User: Which surface of this heme-binding protein does the nanobody cover?

Target: MKTRFALTLADARHVAATAEAEAAKNGWSVVIAIVDEGGHLVLLQRIDGTQPASAEIATQKARTAALFKRPSKALEDIVAGGRVAMLSLPGITAVEGGLPLVYRGDIVGAIGVSGVQSFQDGIVAKAGADSLDDGQS

Starting nanobody: EVQLVESGGGLVQPGRSLTLSCAASGFTVSEYFMGWYRQAPGKQRELVAAIIRDVLMYADSVKGRFTISRDNAKNSIYLQMNSLRPEDTALYYCAALDLEDLYKEYWGQGTQVTVSS

Here is the predicted structure of the unmutated complex.
């Protein structure tokens, strides 16, 4: 069996706090979801004022990024190009705002963000995901 | 060459069970998105069940009745269909999506399931 890094709740809190700070800097109200490497929810944080529908959407974006091991935007681009019909799956959202969480080459989970425009969701998600990069620390 | 061959369809009475099989060649089923889709006459093809990595997904209409499984040694996936209803009557397709190239999707020819008194 292989040893892998696994996301802890403390790691999820750090990622979510960093993403929240980026959202606050821009005045955006969002939901931030963190899932583990299997796409299971670890942390859900709804910033006050965010529409309730964003909770499920953020979770689905995170799950999509975890299951496909790539940004949910990459799937959005494929679907927008009229390609794979199989990507229309229950609980999967091929819309920008989901990113894998990577630590020392391991995908340990994913972040999903929803509440503003999808590209703005993506900016918040990237800030959170980058907080796990320890390359210069 | 990628091939998907479905089997196990047939005519059954309501409330009975069937097991569909899909044998794959040209790729390893554990490395692909694998799914069962169905199409009734005059309707759009719809997802029934899928497996990606170790995560199972089901259409709401079949949850609790159908089970997808994977046998890596036989390079096959299965659909166990219990408590069959007339509305489950359709042509059932095995489908595969290359997780390293999401533009490559493959379909079997389908196996007919008919649920009738």

Model: It covers a largely hydrophobic patch of helices and loops, including target Leu67, Phe68, Ile78, Met86 and Leu89, with basic Lys69 and Arg70 alongside. All structures and binding effects here are computed, and none is measured. Numbering runs sequentially along each chain, without an antibody scheme. Each variant is compared with the parent, the best design so far.

User: Binder Glu100, in CDR3, only grazes target Arg70. True or false: Glu100Asp would boost predicted affinity.

Model: False; predicted affinity goes down, and the variant has no reliable binding pose. Aspartate keeps the charge on a shorter chain, so reach may matter, though such a faint contact explains little.

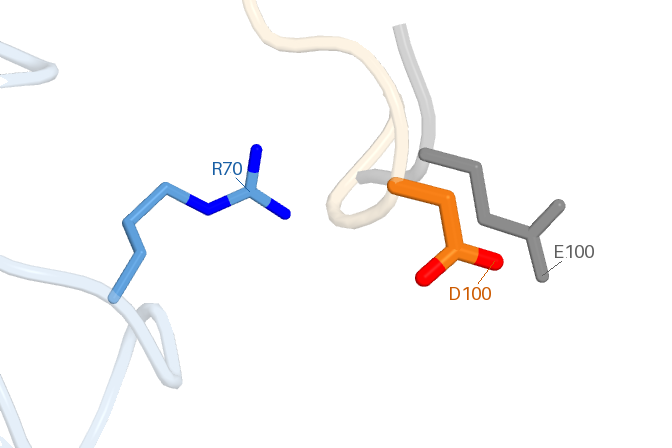
Glu100Asp beside target Arg70, with the old side chain gray, the new one orange and target residues blue. In every panel, a dashed line is a polar contact in that particular model; some don't hold up in repeat predictions, and the text doesn't count them.

User: Binder Val55, in CDR2, rests against target Leu67. Does Val55Glu leave binding unchanged?

Model: No, predicted binding drops sharply, with no dependable placement on the target. The likely cost is pressing a carboxylate, which prefers water, against a nonpolar leucine.

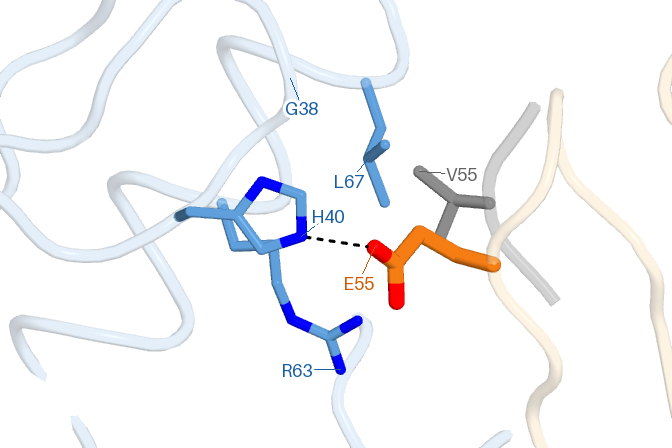
Val55Glu with target Gly38, His40, Arg63 and Leu67.

User: Binder Leu102, in CDR3, nestles among target Phe68, Arg70, Leu75 and Ile78. Describe the binding consequence of Leu102Arg.

Model: Decline, predicted to be large. No convincing complex emerges. Arginine probably brings charge into a mostly oily site, close to the target's own positive Arg70.

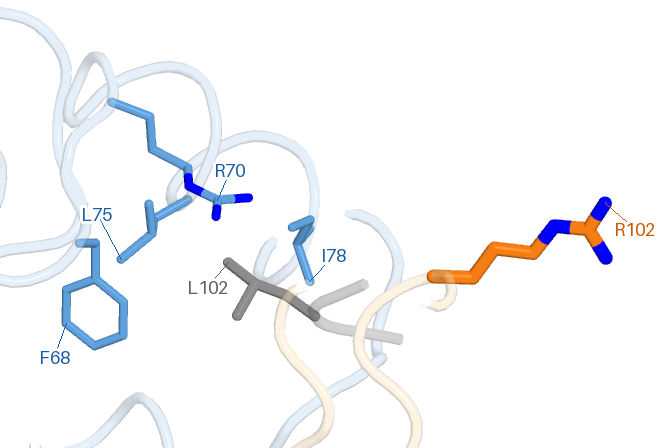
Leu102Arg laid onto the parent's pose, with target Phe68, Arg70, Leu75 and Ile78.

User: Binder Leu97, also in CDR3, lies against target Met86. What's the effect of Leu97Gln on binding?

Model: Negative, and strongly so in the prediction, which leaves the pose uncertain. Several binder side chains gather around target Met86, and a polar amide presumably fits poorly in that cluster.

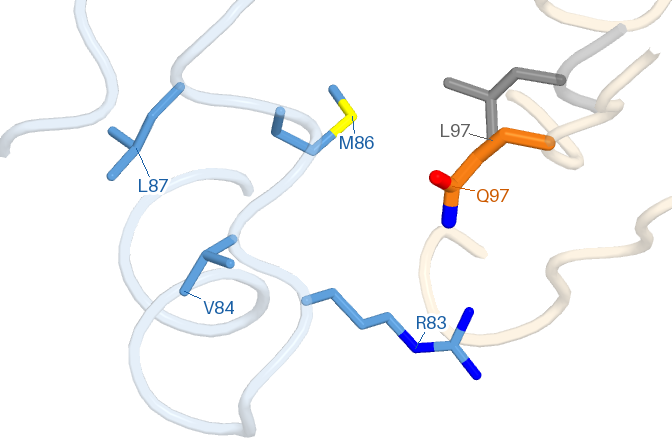
Leu97Gln with target Arg83, Val84, Met86 and Leu87.

User: Binder Tyr106, at the end of CDR3, hardly reaches target Met86. True or false: Tyr106Trp would raise affinity.

Model: False; computed affinity falls steeply, and no trustworthy pose results. The contacts don't explain this, although a larger ring might disturb the loop's shape.

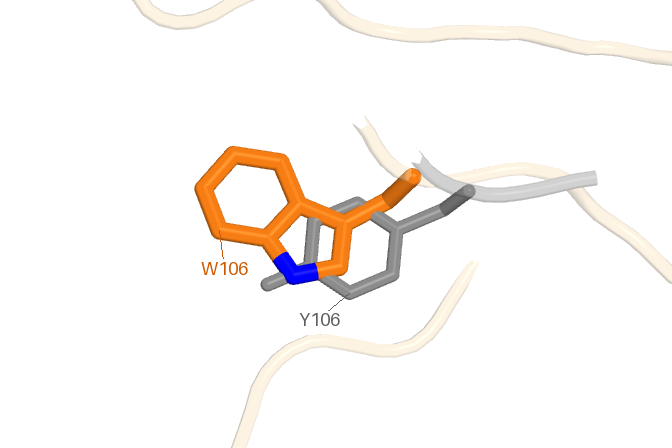
Tyr106Trp, with no target residue close enough to be drawn.

User: Binder Met57, in CDR2, touches target Leu89 and Ile92. Does Met57Asp leave binding unchanged?

Model: No, modelled binding is far weaker, and the pose is unresolved. Short, charged aspartate is probably a poor substitute for a flexible nonpolar chain against these aliphatic residues.

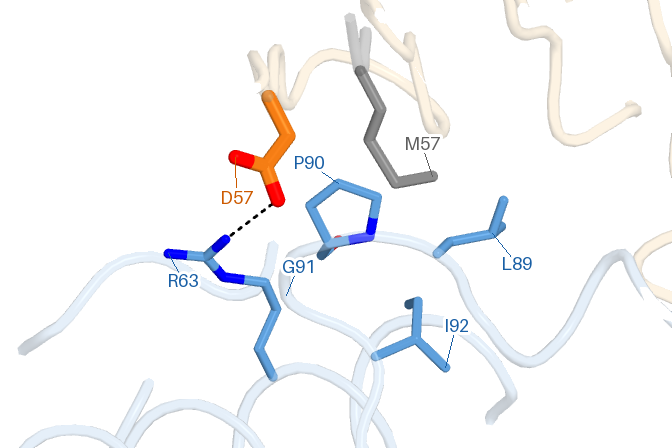
Met57Asp with target Arg63, Leu89, Pro90 and Ile92.

User: Binder Arg53, in CDR2, hydrogen-bonds to the backbone of target Leu67 and lies against Lys69 despite their like charges. Sum up the consequence of Arg53Phe.

Model: Decline, a large one by prediction, with no settled pose. Phenylalanine removes the like-charge pairing but cannot donate the hydrogen bond, which may matter more.

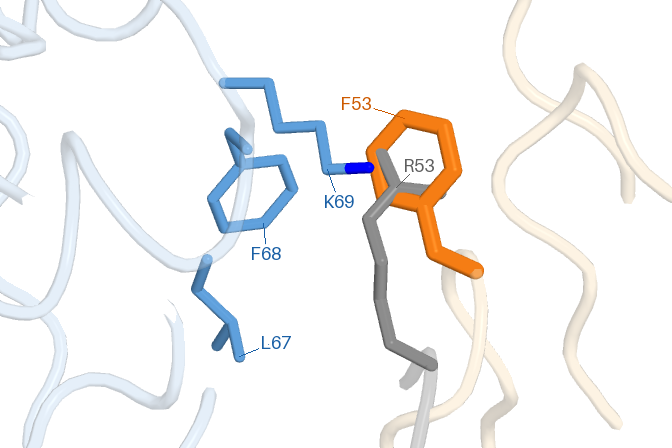
Arg53Phe with target Leu67, Phe68 and Lys69.

User: Arg53Lys keeps the positive charge at that position by target Leu67 and Lys69. What's its effect?

Model: Negative. Predicted binding is again far weaker and the placement unreliable. Charge alone seems insufficient; arginine's longer reach and flat guanidinium group may be what suit the target backbone.

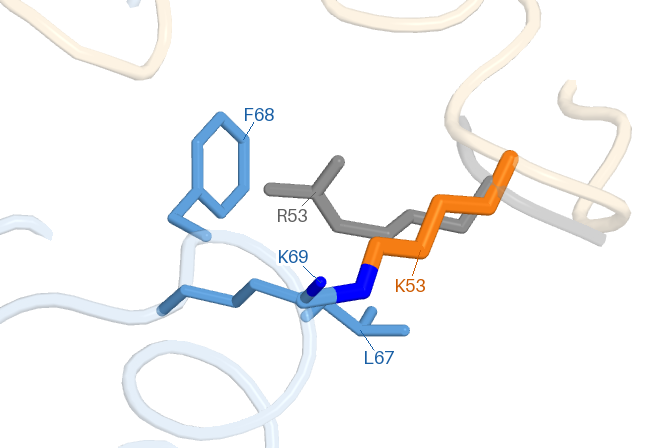
Arg53Lys with target Leu67, Phe68 and Lys69.

User: Back to binder Leu97, against target Met86. True or false: Leu97Arg would boost affinity.

Model: False; expected affinity drops greatly, without a credible pose. Since glutamine and arginine both fare badly, this position appears to need a nonpolar side chain.

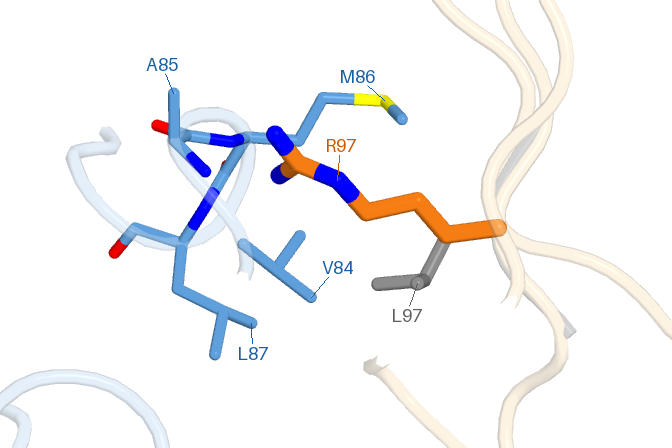
Leu97Arg laid onto the parent's pose, with target Val84, Ala85, Met86 and Leu87.

User: Does Leu102Met, at the site lined by target Phe68, Arg70, Leu75 and Ile78, leave binding unchanged?

Model: Yes, predicted binding is about the same, so the starting design remains the parent. Methionine trades target Leu75 for Leu87 and keeps the other neighbors, while binder Leu97 loses its contact with target Met86. The site seems to tolerate another hydrophobic chain of similar size.

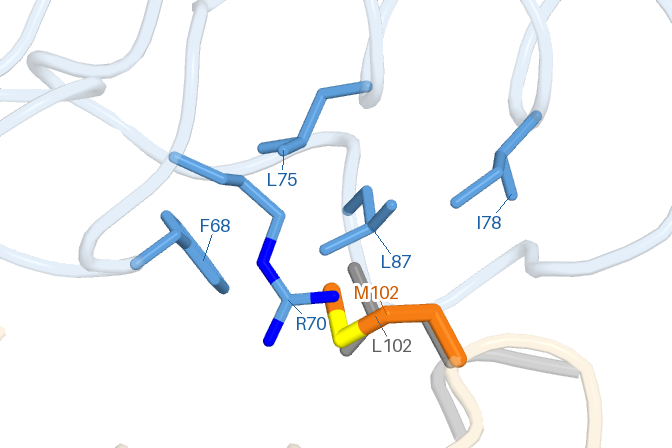
Leu102Met with target Phe68, Arg70, Leu75, Ile78 and Leu87.

User: Binder Tyr103, in CDR3, leans on target Ile78 and Arg83. Describe the consequence of Tyr103Thr.

Model: Improvement, as predicted binding rises, and this variant becomes the parent. Threonine only brushes target Ile78 and Val84, but binder Leu97 gains contact with target Leu87, and binder Glu105 with target Val84. Removing the bulky ring may let the rest of CDR3 settle closer.

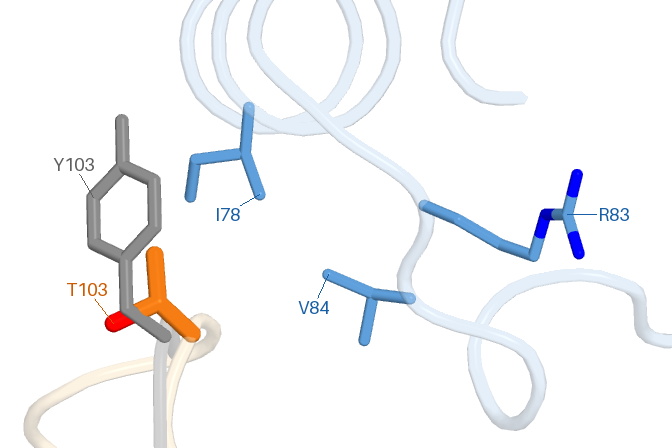
Tyr103Thr with target Ile78, Arg83 and Val84.

User: In this parent, binder Arg53 still bonds to the backbone of target Leu67, near Lys69 and Arg70. What's the effect of Arg53Ala?

Model: Negative in the prediction, so arginine stays. Alanine makes no lasting target contact, and binder Leu97 and Glu105 lose touch with target Val84, though binder Met57 gains packing against target Ile92. All three replacements lack the guanidinium group, which suggests its backbone bond outweighs the nearby repulsion.

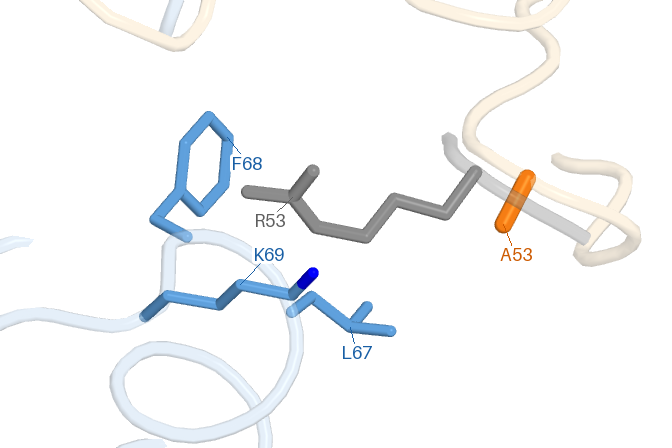
Arg53Ala with target Leu67, Phe68 and Lys69.

User: Binder Phe33, in CDR1, meets target Phe68, Met86 and Leu89. True or false: Phe33Leu would raise affinity.

Model: True, predicted affinity goes up greatly, and the edit joins Tyr103Thr in the parent. Leucine touches the same target residues. Binder Glu105 gains contact with target Ala85, while binder Tyr37 loses a hydrogen bond to the backbone of target Met86, and binder Trp107 loses contact with that methionine. The smaller side chain may let the surfaces fit better, but these contacts don't account for the size of the gain.

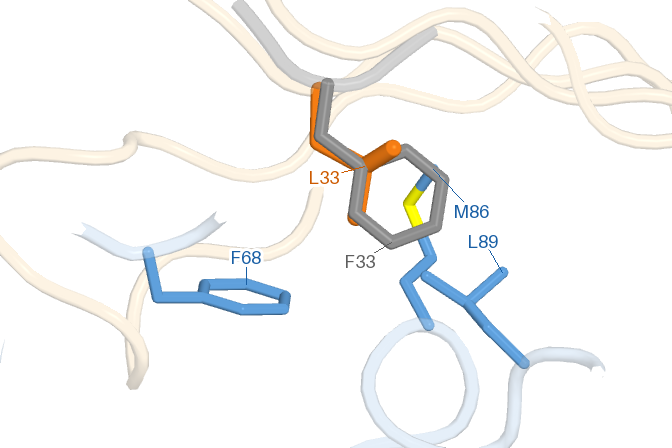
Phe33Leu with target Phe68, Met86 and Leu89.

User: Binder Ala50, in CDR2, just skims target Leu89. Does Ala50Gln leave binding unchanged?

Model: No, computed binding falls a long way, and the nanobody cannot be placed with confidence. There is probably too little room for a longer, polar side chain beside that leucine.

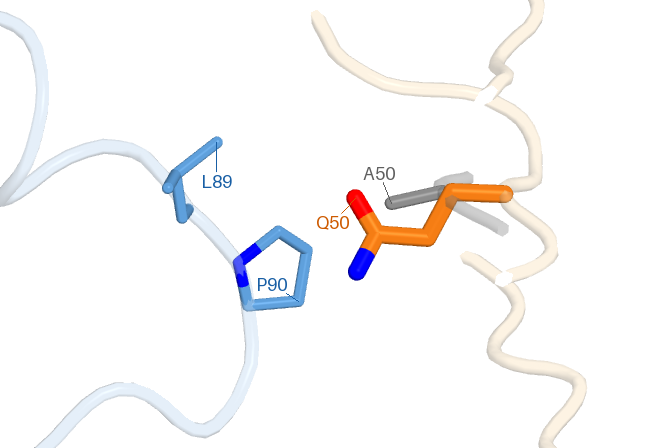
Ala50Gln with target Leu89 and Pro90.

User: Binder Leu99, in CDR3, contacts target Phe68 and hydrogen-bonds through its backbone to target Arg70. Describe the consequence of Leu99Ile.

Model: Decline, according to the prediction, so leucine stays. Isoleucine keeps both interactions, but binder Ile52 loses contact with target Phe68. Binder Arg53 shifts its packing from target Lys69 to Leu67 and gains a hydrogen bond to the backbone of target Ala66. Branching nearer the backbone may nudge CDR2 out of place, though the cause is unclear.

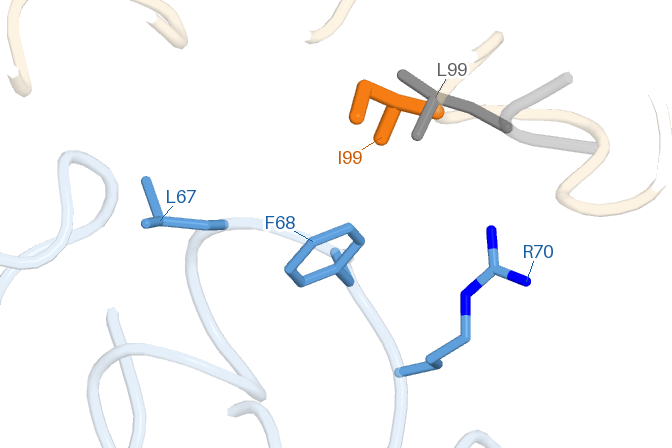
Leu99Ile with target Leu67, Phe68 and Arg70.

User: Which design comes out best overall?

Model: Phe33Leu/Tyr103Thr, which is predicted to bind far better than the starting nanobody. Its interface is modelled with moderate confidence.

Final sequence: EVQLVESGGGLVQPGRSLTLSCAASGFTVSEYLMGWYRQAPGKQRELVAAIIRDVLMYADSVKGRFTISRDNAKNSIYLQMNSLRPEDTALYYCAALDLEDLTKEYWGQGTQVTVSS

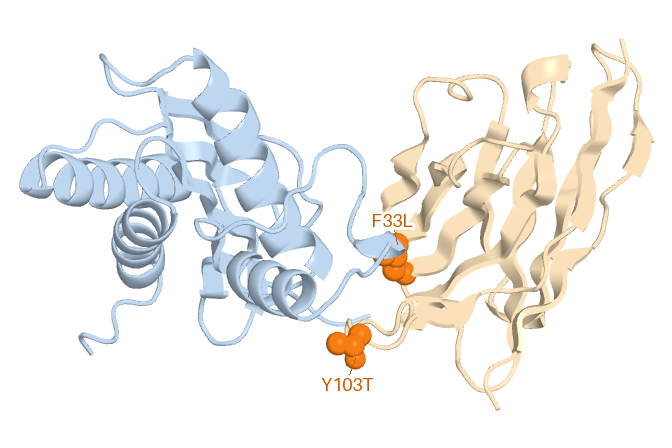
The whole final complex, with the target pale blue, the binder pale orange and the Phe33Leu/Tyr103Thr side chains as orange spheres.

User: What does this target want from a binder?

Model: The predictions favor medium-sized nonpolar side chains over its hydrophobic patch. Binder Leu33 spans target Phe68, Met86 and Leu89, and binder Leu97 covers target Val84, Met86 and Leu87. Binder Leu99 and Leu102 meet target Phe68, with methionine tolerated at 102, while binder Val55 and Met57 cover target Leu67 and Leu89 respectively.

The favored design also forms hydrogen bonds to the target's backbone, from binder Arg53 to target Leu67 and from binder Glu105 to target Ala85 and Met86, although no variant tests Glu105 itself. Smaller side chains are preferred to the original aromatic rings at binder positions 33 and 103.

In the binder, the predictions argue against charged or polar replacements at 55, 57, 97 and 102, extra bulk at 50 or 106, and giving up Arg53. Even conservative edits such as Glu100Asp and Leu99Ile carry a predicted cost, so shape and reach appear to matter alongside chemical class.